Designing a minibinder against a DUF3304 domain protein

The target is a DUF3304 domain-containing protein from Novosphingobium endophyticum, and the binder has 75 residues. All structures and outcomes here come from computation, not experiment.

Target sequence: MLPVAAFLGSSIPAGACIPPTMDVVNRISSVIVEGEFVISDGGAGAGYIVPKRVKKGKRLTRYEVRWDPHEEEKLQSHEIDCMVSIPESGTSEIFYLFRNSNKMFNIIGRAGR

Starting design: QRRLITTITDADVAALIRGDPPQRVRTRAAARRFVARAYRRLRARGEAGEYQAFILLMYDGDDISYNVLLVRNSA

Predicted complex (target, then binder):
């Protein structure tokens, strides 16, 4: 019995986003850290990660994180990869961080463990 | 990065696809247009499936800008 995969010609589904592959995320991450995420100012898109284990990159006391706090501006185009959702404050996970020029980080991947 | 892209040109799109150092745009909408324009060119070349896009918020004091990256799926 063949599984009938309804590949509608690989036509682009409206409103869908394509999450980044972990190969790309691993490659461009400057830091990979297991730790606790804390929101310091959710309205300004600010928080930090307290590390438990640094898997890649330099160990810091904490990693300052910024994001766009306006959720209604989330990705709508089927041609643009999904942005990572921001976790709840207190969440402990593996975080994949991209360092920008202001010693701030963007979360570009998450892995629950 | 005091230089911002205010009008996206074909040269800017080519530079983004080449992976040149990030260029900044002022708004998320402009970043989305930048990515969309780049993907339109990549799709015309049959290469859209080989790239992933990131729009990364950047704060510099009170100034907000968006860095746009296109990264190849396979190095």
């Amino acid at each position: 019995m063949l599984p009938v995969a309804a590949f509608l010609g690989s036509s682009i589904p409206a409103g869908a986003c394509i999450p980044p592959t972990m190969d790309v995320v691993n490659r461009i991450s400057s830091v990979i850290v297991e730790g606790e995420f804390v929101i310091s100012d959710g309205g300004a898109g600010a928080g930090y990660i307290v590390p438990k284990r640094v898997k890649k990159g330099k160990r810091l006391t904490r990693y300052e994180v910024r994001w766009d706090p306006h959720e209604e501006e989330k990705l709508q185009s089927h041609e643009i990869d999904c942005m990572v959702s921001i976790p709840e404050s207190g969440t402990s996970e593996i975080f994949y961080l991209f360092r920008n020029s202001n010693k701030m980080f963007n979360i570009i991947g998450r892995a629950g463990r | 990065q005091r230089r911002l892209i205010t009008t996206i040109t074909d040269a800017d799109v080519a530079a983004l696809i080449r992976g040149d150092p990030p260029q900044r745009v002022r708004t998320r909408a402009a970043a989305r247009r930048f990515v969309a324009r780049a993907y339109r060119r990549l799709r015309a070349r049959g290469e859209a499936g080989e790239y992933q896009a990131f729009i990364l918020l950047m704060y510099d004091g009170d100034d907000i800008s968006y860095n746009v990256l296109l990264v190849r799926n396979s190095a």

The starting binder rests its second and third strands against the target. Its F54 and V71 cover target V24 and I28, while its L56 and L69 lie on target F98. From the binder's second helix, R28 forms a salt bridge with target D68. Every swap below is in the binder.

1. R43K changes a second-helix arginine that has no steady target contact. Predicted binding is about the same, and the swap is dropped. Lysine keeps the charge and likewise finds no lasting partner.

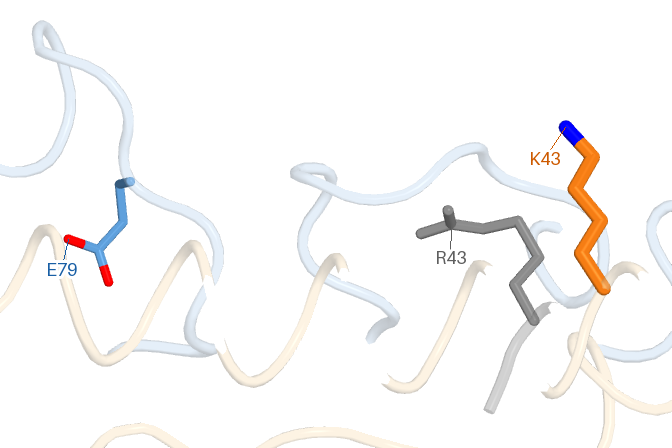
R43K near target E79, with the old side chain gray, the new one orange and target residues blue. Dashes in these pictures mark polar contacts in a single prediction; the text goes by what most predictions agree on, which may be fewer bonds.

2. L57V shortens a second-strand leucine that rests on target W67 and D68 and hydrogen-bonds through its backbone to target N106. The variant is expected to be a stronger binder and becomes the best design so far. Valine keeps these contacts and adds a backbone bond to target N100 as the binder repositions. Its β-branched shape favors strands, which may help align the backbone.

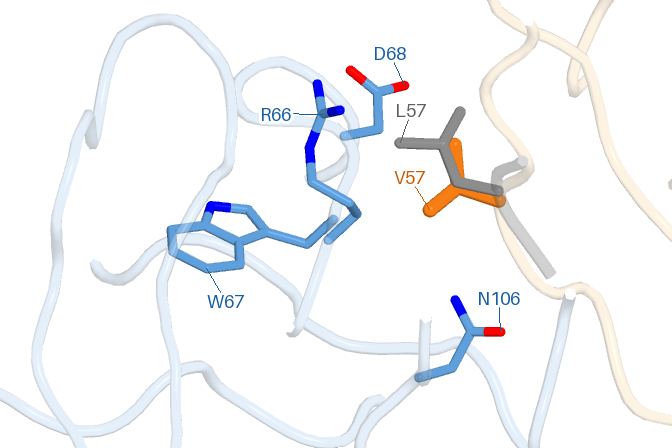
L57V with target R66, W67, D68 and N106.

3. R28K and V35D alter the second helix. R28 now bridges to target E71 and E79 and lies against F7, K74 and L75, while V35 has no steady partner. Predicted binding is weaker. K28 retains only the E71 bridge, and D35 makes no lasting contact. Lysine may be a poor substitute for arginine's broad, branching tip, though either swap could be responsible.

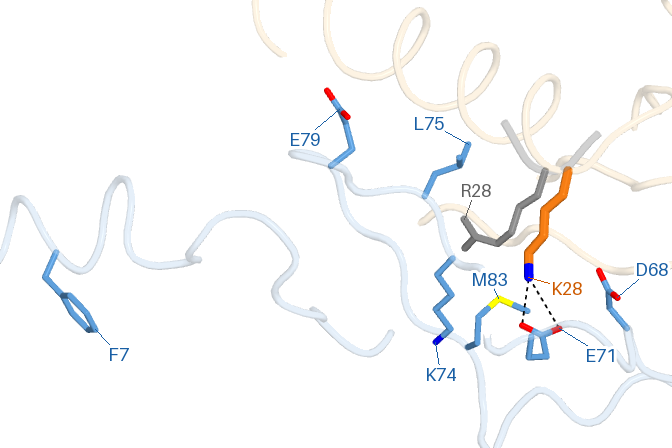
R28K among target F7, E71, K74, L75 and E79.

4. Y39F removes the hydroxyl from a helix tyrosine touching target S10. Expected affinity is essentially unchanged, and Y39 stays. Phenylalanine loses the contact, which suggests it contributes little.

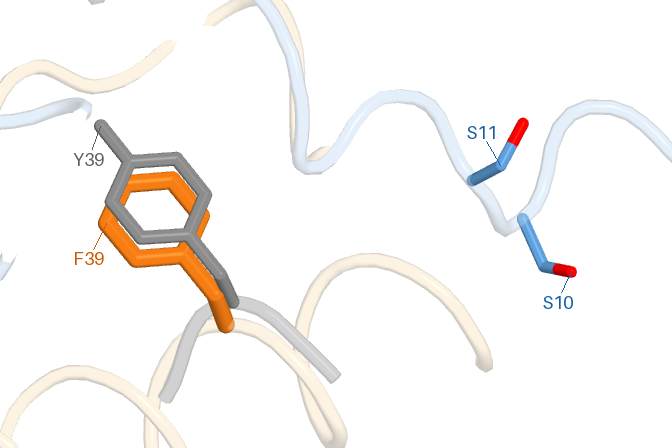
Y39F beside target S10 and S11.

5. N67Y replaces a third-strand asparagine hydrogen-bonded to target N100. This variant is predicted to bind more weakly. Tyrosine leans on target F98 and N100 and bonds to the S101 backbone, but the binder shifts and its V57 loses the backbone bond to N100. The added bulk may displace better-placed interactions.

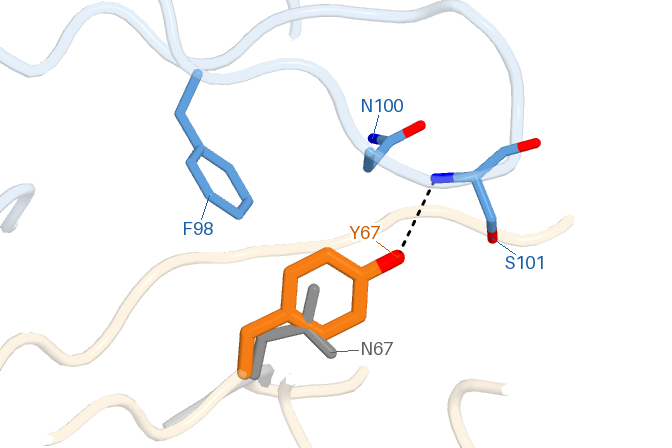
N67Y with target F98, N100 and S101.

6. Y39F returns alongside L56P. Y39 touches target S10, and L56 sits on target F98, N106 and I108. The pair is expected to reduce affinity. F39 again loses its contact, and P56 reaches only F98. Since Y39F alone was neutral, proline is the likely cause: it covers less surface and lacks the backbone NH used in strand pairing.

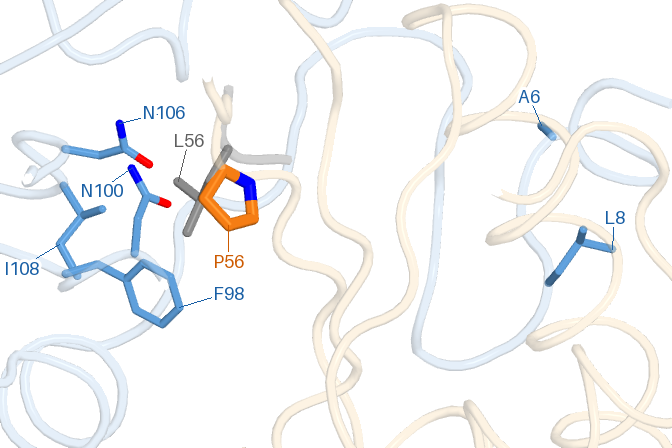
L56P facing target F98, N106 and I108.

7. R32A comes with Y59R. R32, on the helix, bridges to target E79, touches Q76 and bonds to the K74 backbone; Y59 lies on target R66 and W67 and bonds to the W67 backbone. Predicted binding holds roughly level, so neither swap is kept. A32 only grazes the target, while R59 stays on R66 and bonds to the A44 backbone. In the shifted pose, binder R43 bridges to E79, possibly compensating for R32.

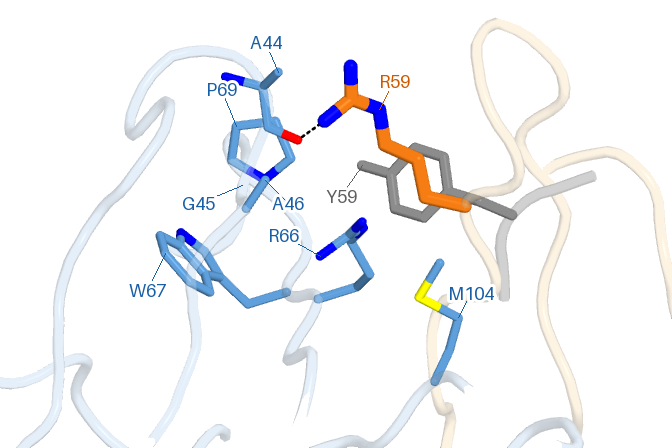
Y59R near target A44, R66 and W67.

8. R2P and P21E change two loop residues, of which R2 brushes target N100 and P21 has no steady contact. Together they are expected to enhance affinity, and this becomes the best design so far. Neither new residue holds a target contact, so the interface does not explain the gain.

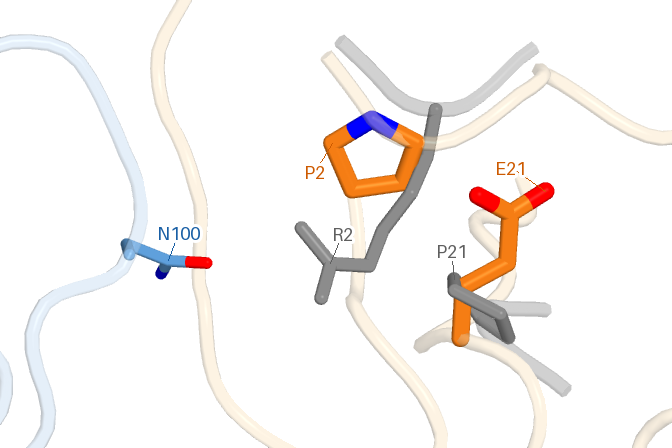
R2P and P21E, with target N100.

9. R32L replaces the arginine that engages target K74, Q76 and E79. Predicted binding is much weaker. Leucine merely rests against E79, and as the binder moves, its R28 leaves target F7 and L75. A hydrophobic group beside a carboxylate, without the compensating bridge seen with R32A and Y59R, may explain the loss.

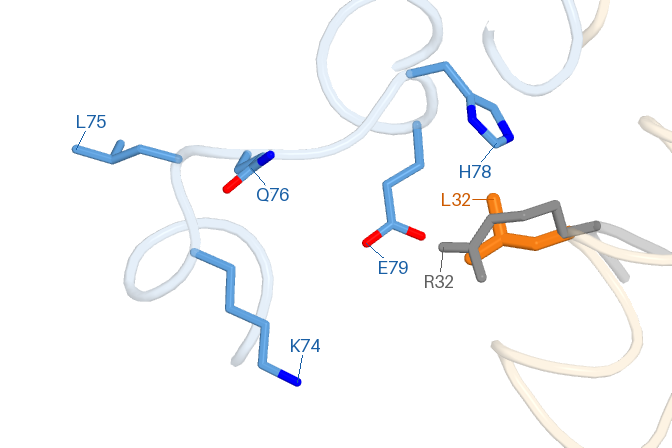
R32L with target K74, Q76 and E79.

10. F54K changes the strand phenylalanine nestled among target L8, P20, V24 and I28. The variant is expected to be a far weaker binder. No reliable bound arrangement emerges, so its contacts are unknown. Trading an aromatic ring for a charge on this hydrophobic patch is probably costly.

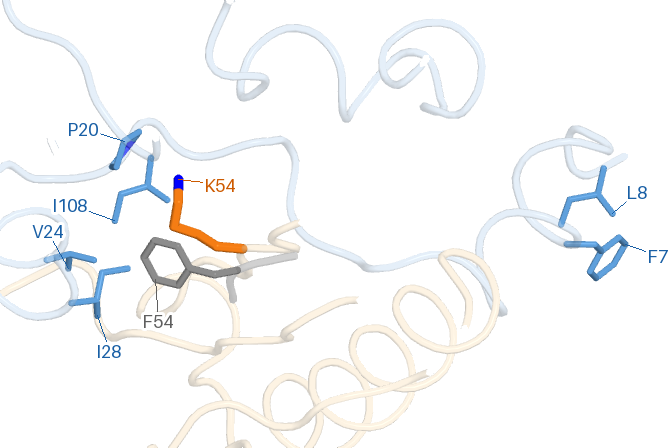
F54K at target L8, P20, V24 and I28.

11. I55Y and V71M enlarge two strand residues. I55 touches target F7 and pairs with its backbone, while V71 covers target V24 and I28. This variant is predicted to bind far more weakly. M71 keeps its partners and adds target R27, but Y55 trades F7 for a hydrogen bond to E79, and binder R28 loses its E79 bridge. Lost backbone pairing is a plausible cause, although neither swap is tested alone.

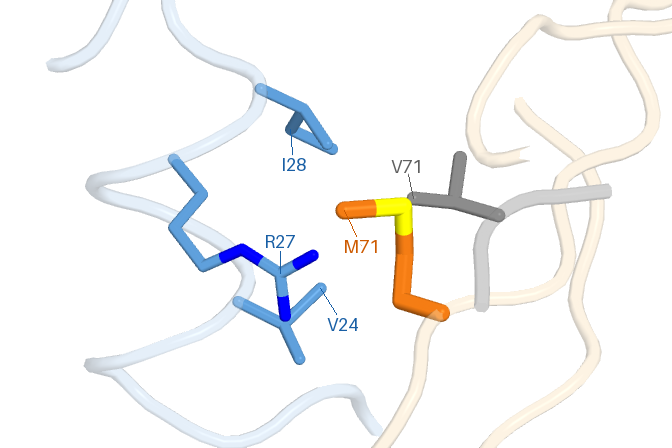
V71M against target V24, R27 and I28.

12. R28Y and N67T replace the arginine bridging to target E71 and E79 and the asparagine bonded to target N100. Expected affinity falls sharply. T67 preserves the N100 bond, whereas Y28 touches only target K74. The missing salt bridges make position 28 the likelier source, without clearing N67T.

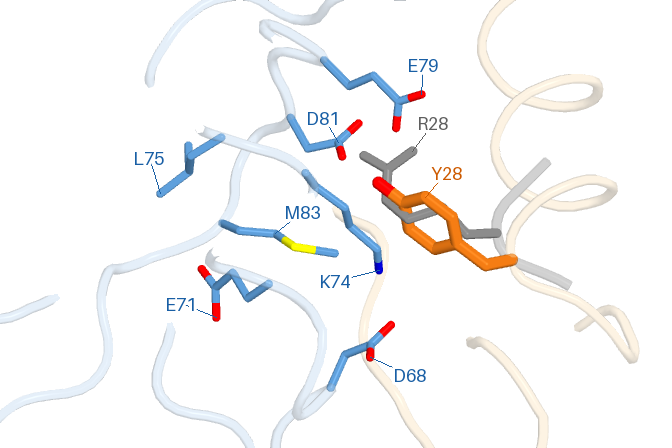
R28Y among target E71, K74, L75 and E79.

13. R28L changes the same bridging arginine, and Y59Q replaces the ring on target R66 and W67. Predicted binding is far weaker. L28 touches target E71 and M83 without a salt bridge, Q59 hardly reaches R66, and binder R32 loses its E79 bridge too. Poorer charge pairing and lost ring contacts may both contribute.

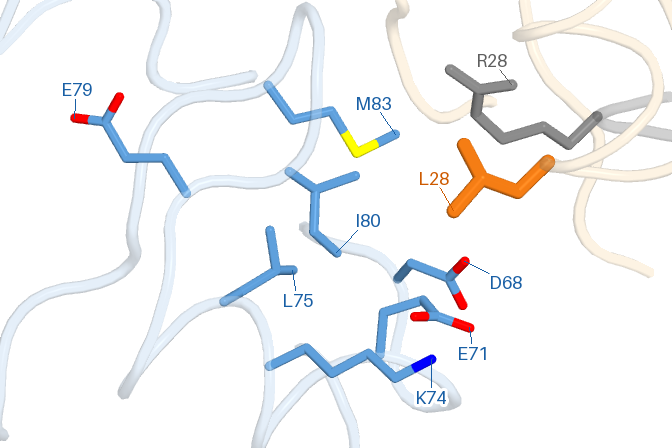
R28L near target E71, E79 and M83.

14. Q52V and F54W alter the second strand. Q52 hydrogen-bonds to target T21 and touches P20 and V24, while F54 covers target L8, P20, V24 and I28. The combination is expected to reduce affinity. V52 keeps only P20, W54 exchanges L8 for I108, and binder A53 loses its backbone pairing with target G9. Either the lost T21 bonds or the larger ring could be at fault.

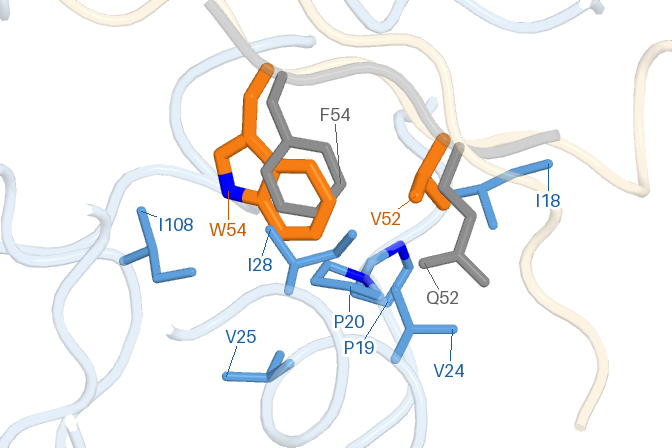
F54W and Q52V with target P20, V24, I28 and I108.

15. R32H and A53V replace an arginine bridging to target E79 and an alanine paired with the target G9 backbone. The variant is predicted to bind more weakly. H32 just skims target I80, and V53 now meets I80 and D81 in a shifted pose. Shorter and mostly uncharged, histidine probably cannot do arginine's job, though A53V may share the blame.

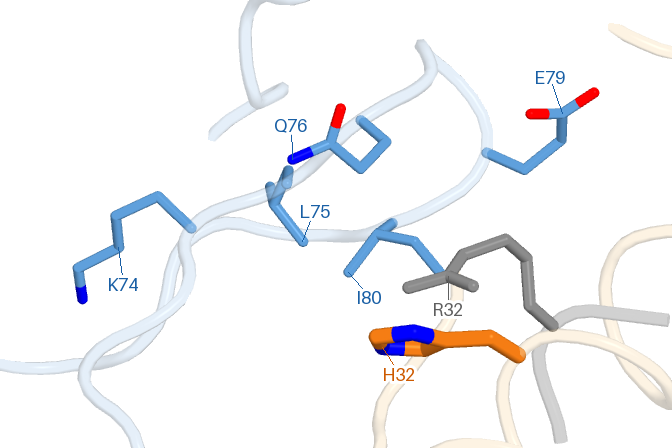
R32H with target K74, Q76, E79 and I80.

16. N67A trims the asparagine bonded to target N100. Predicted binding is much weaker. Alanine makes no steady contact, and elsewhere binder R28 loses target E79 while binder I55 unpairs from target F7. This single swap suggests that a well-placed polar group at 67 helps seat the wider interface.

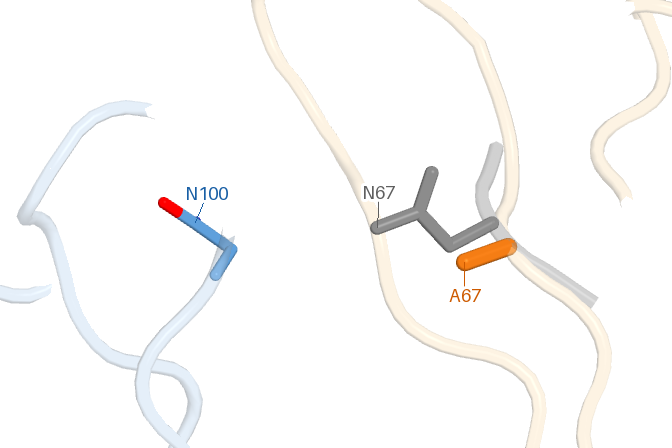
N67A opposite target N100.

17. Q52N, M58N, I64R and N73K arrive together. Q52 bonds to target T21, M58 touches target N100, I64 touches target D68, and N73 bonds through its backbone to target R27. The variant is expected to be a stronger binder and is kept. N52 retains the bond to the T21 backbone, N58 only brushes the target, R64 hydrogen-bonds to H70, and K73 lies on T21 and V24. Binder R28 also switches its bridges to target D68 and D81. The new polar pairings may help, but no single swap can be credited.

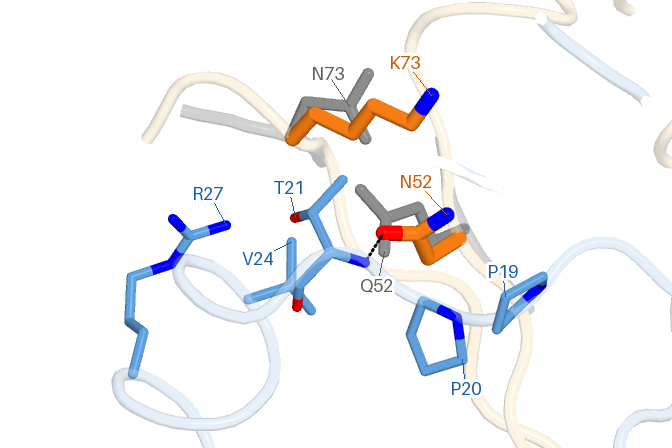
Q52N and N73K beside target P20, T21, V24 and R27.

This last variant is the best overall, carrying R2P, P21E, Q52N, L57V, M58N, I64R and N73K. Its interface is modelled with confidence, and it is predicted to bind far more tightly than the starting design.

Final design: QPRLITTITDADVAALIRGDEPQRVRTRAAARRFVARAYRRLRARGEAGEYNAFILVNYDGDDRSYNVLLVRKSA

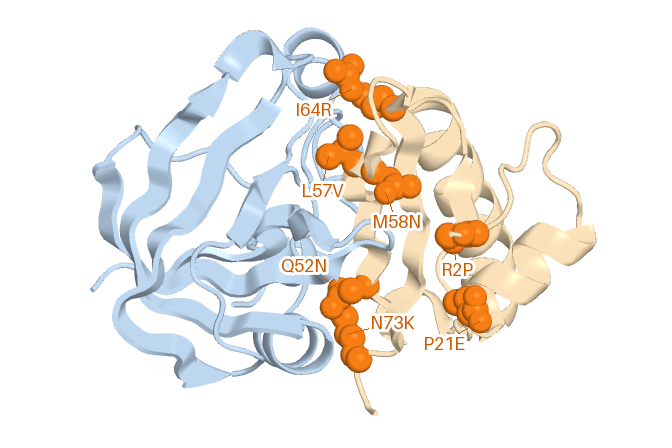
The final complex, with the target pale blue, the binder pale orange and side chains that differ from the start as orange spheres.

The predictions favor a hydrophobic strand face, with binder F54 and V71 over target V24 and I28, and binder L56 and L69 on target F98. Valine is preferred to leucine at binder position 57, whose backbone bonds to target N106. A polar amide at position 52 accompanies the better designs and bonds to target T21. Asparagine remains the best option tried at 67, although it has no steady contact in the final model.

On the helix, the predictions favor arginines facing the target's acidic residues, in the final design binder R28 with D68 and D81 and binder R32 with D81. Every variant replacing R28 fares worse, though each carries a second swap, and R32 is dispensable only in the variant where binder R43 picks up a salt bridge. The changes to avoid are a charge at 54, proline at 56, leucine at 32, and alanine or tyrosine at 67.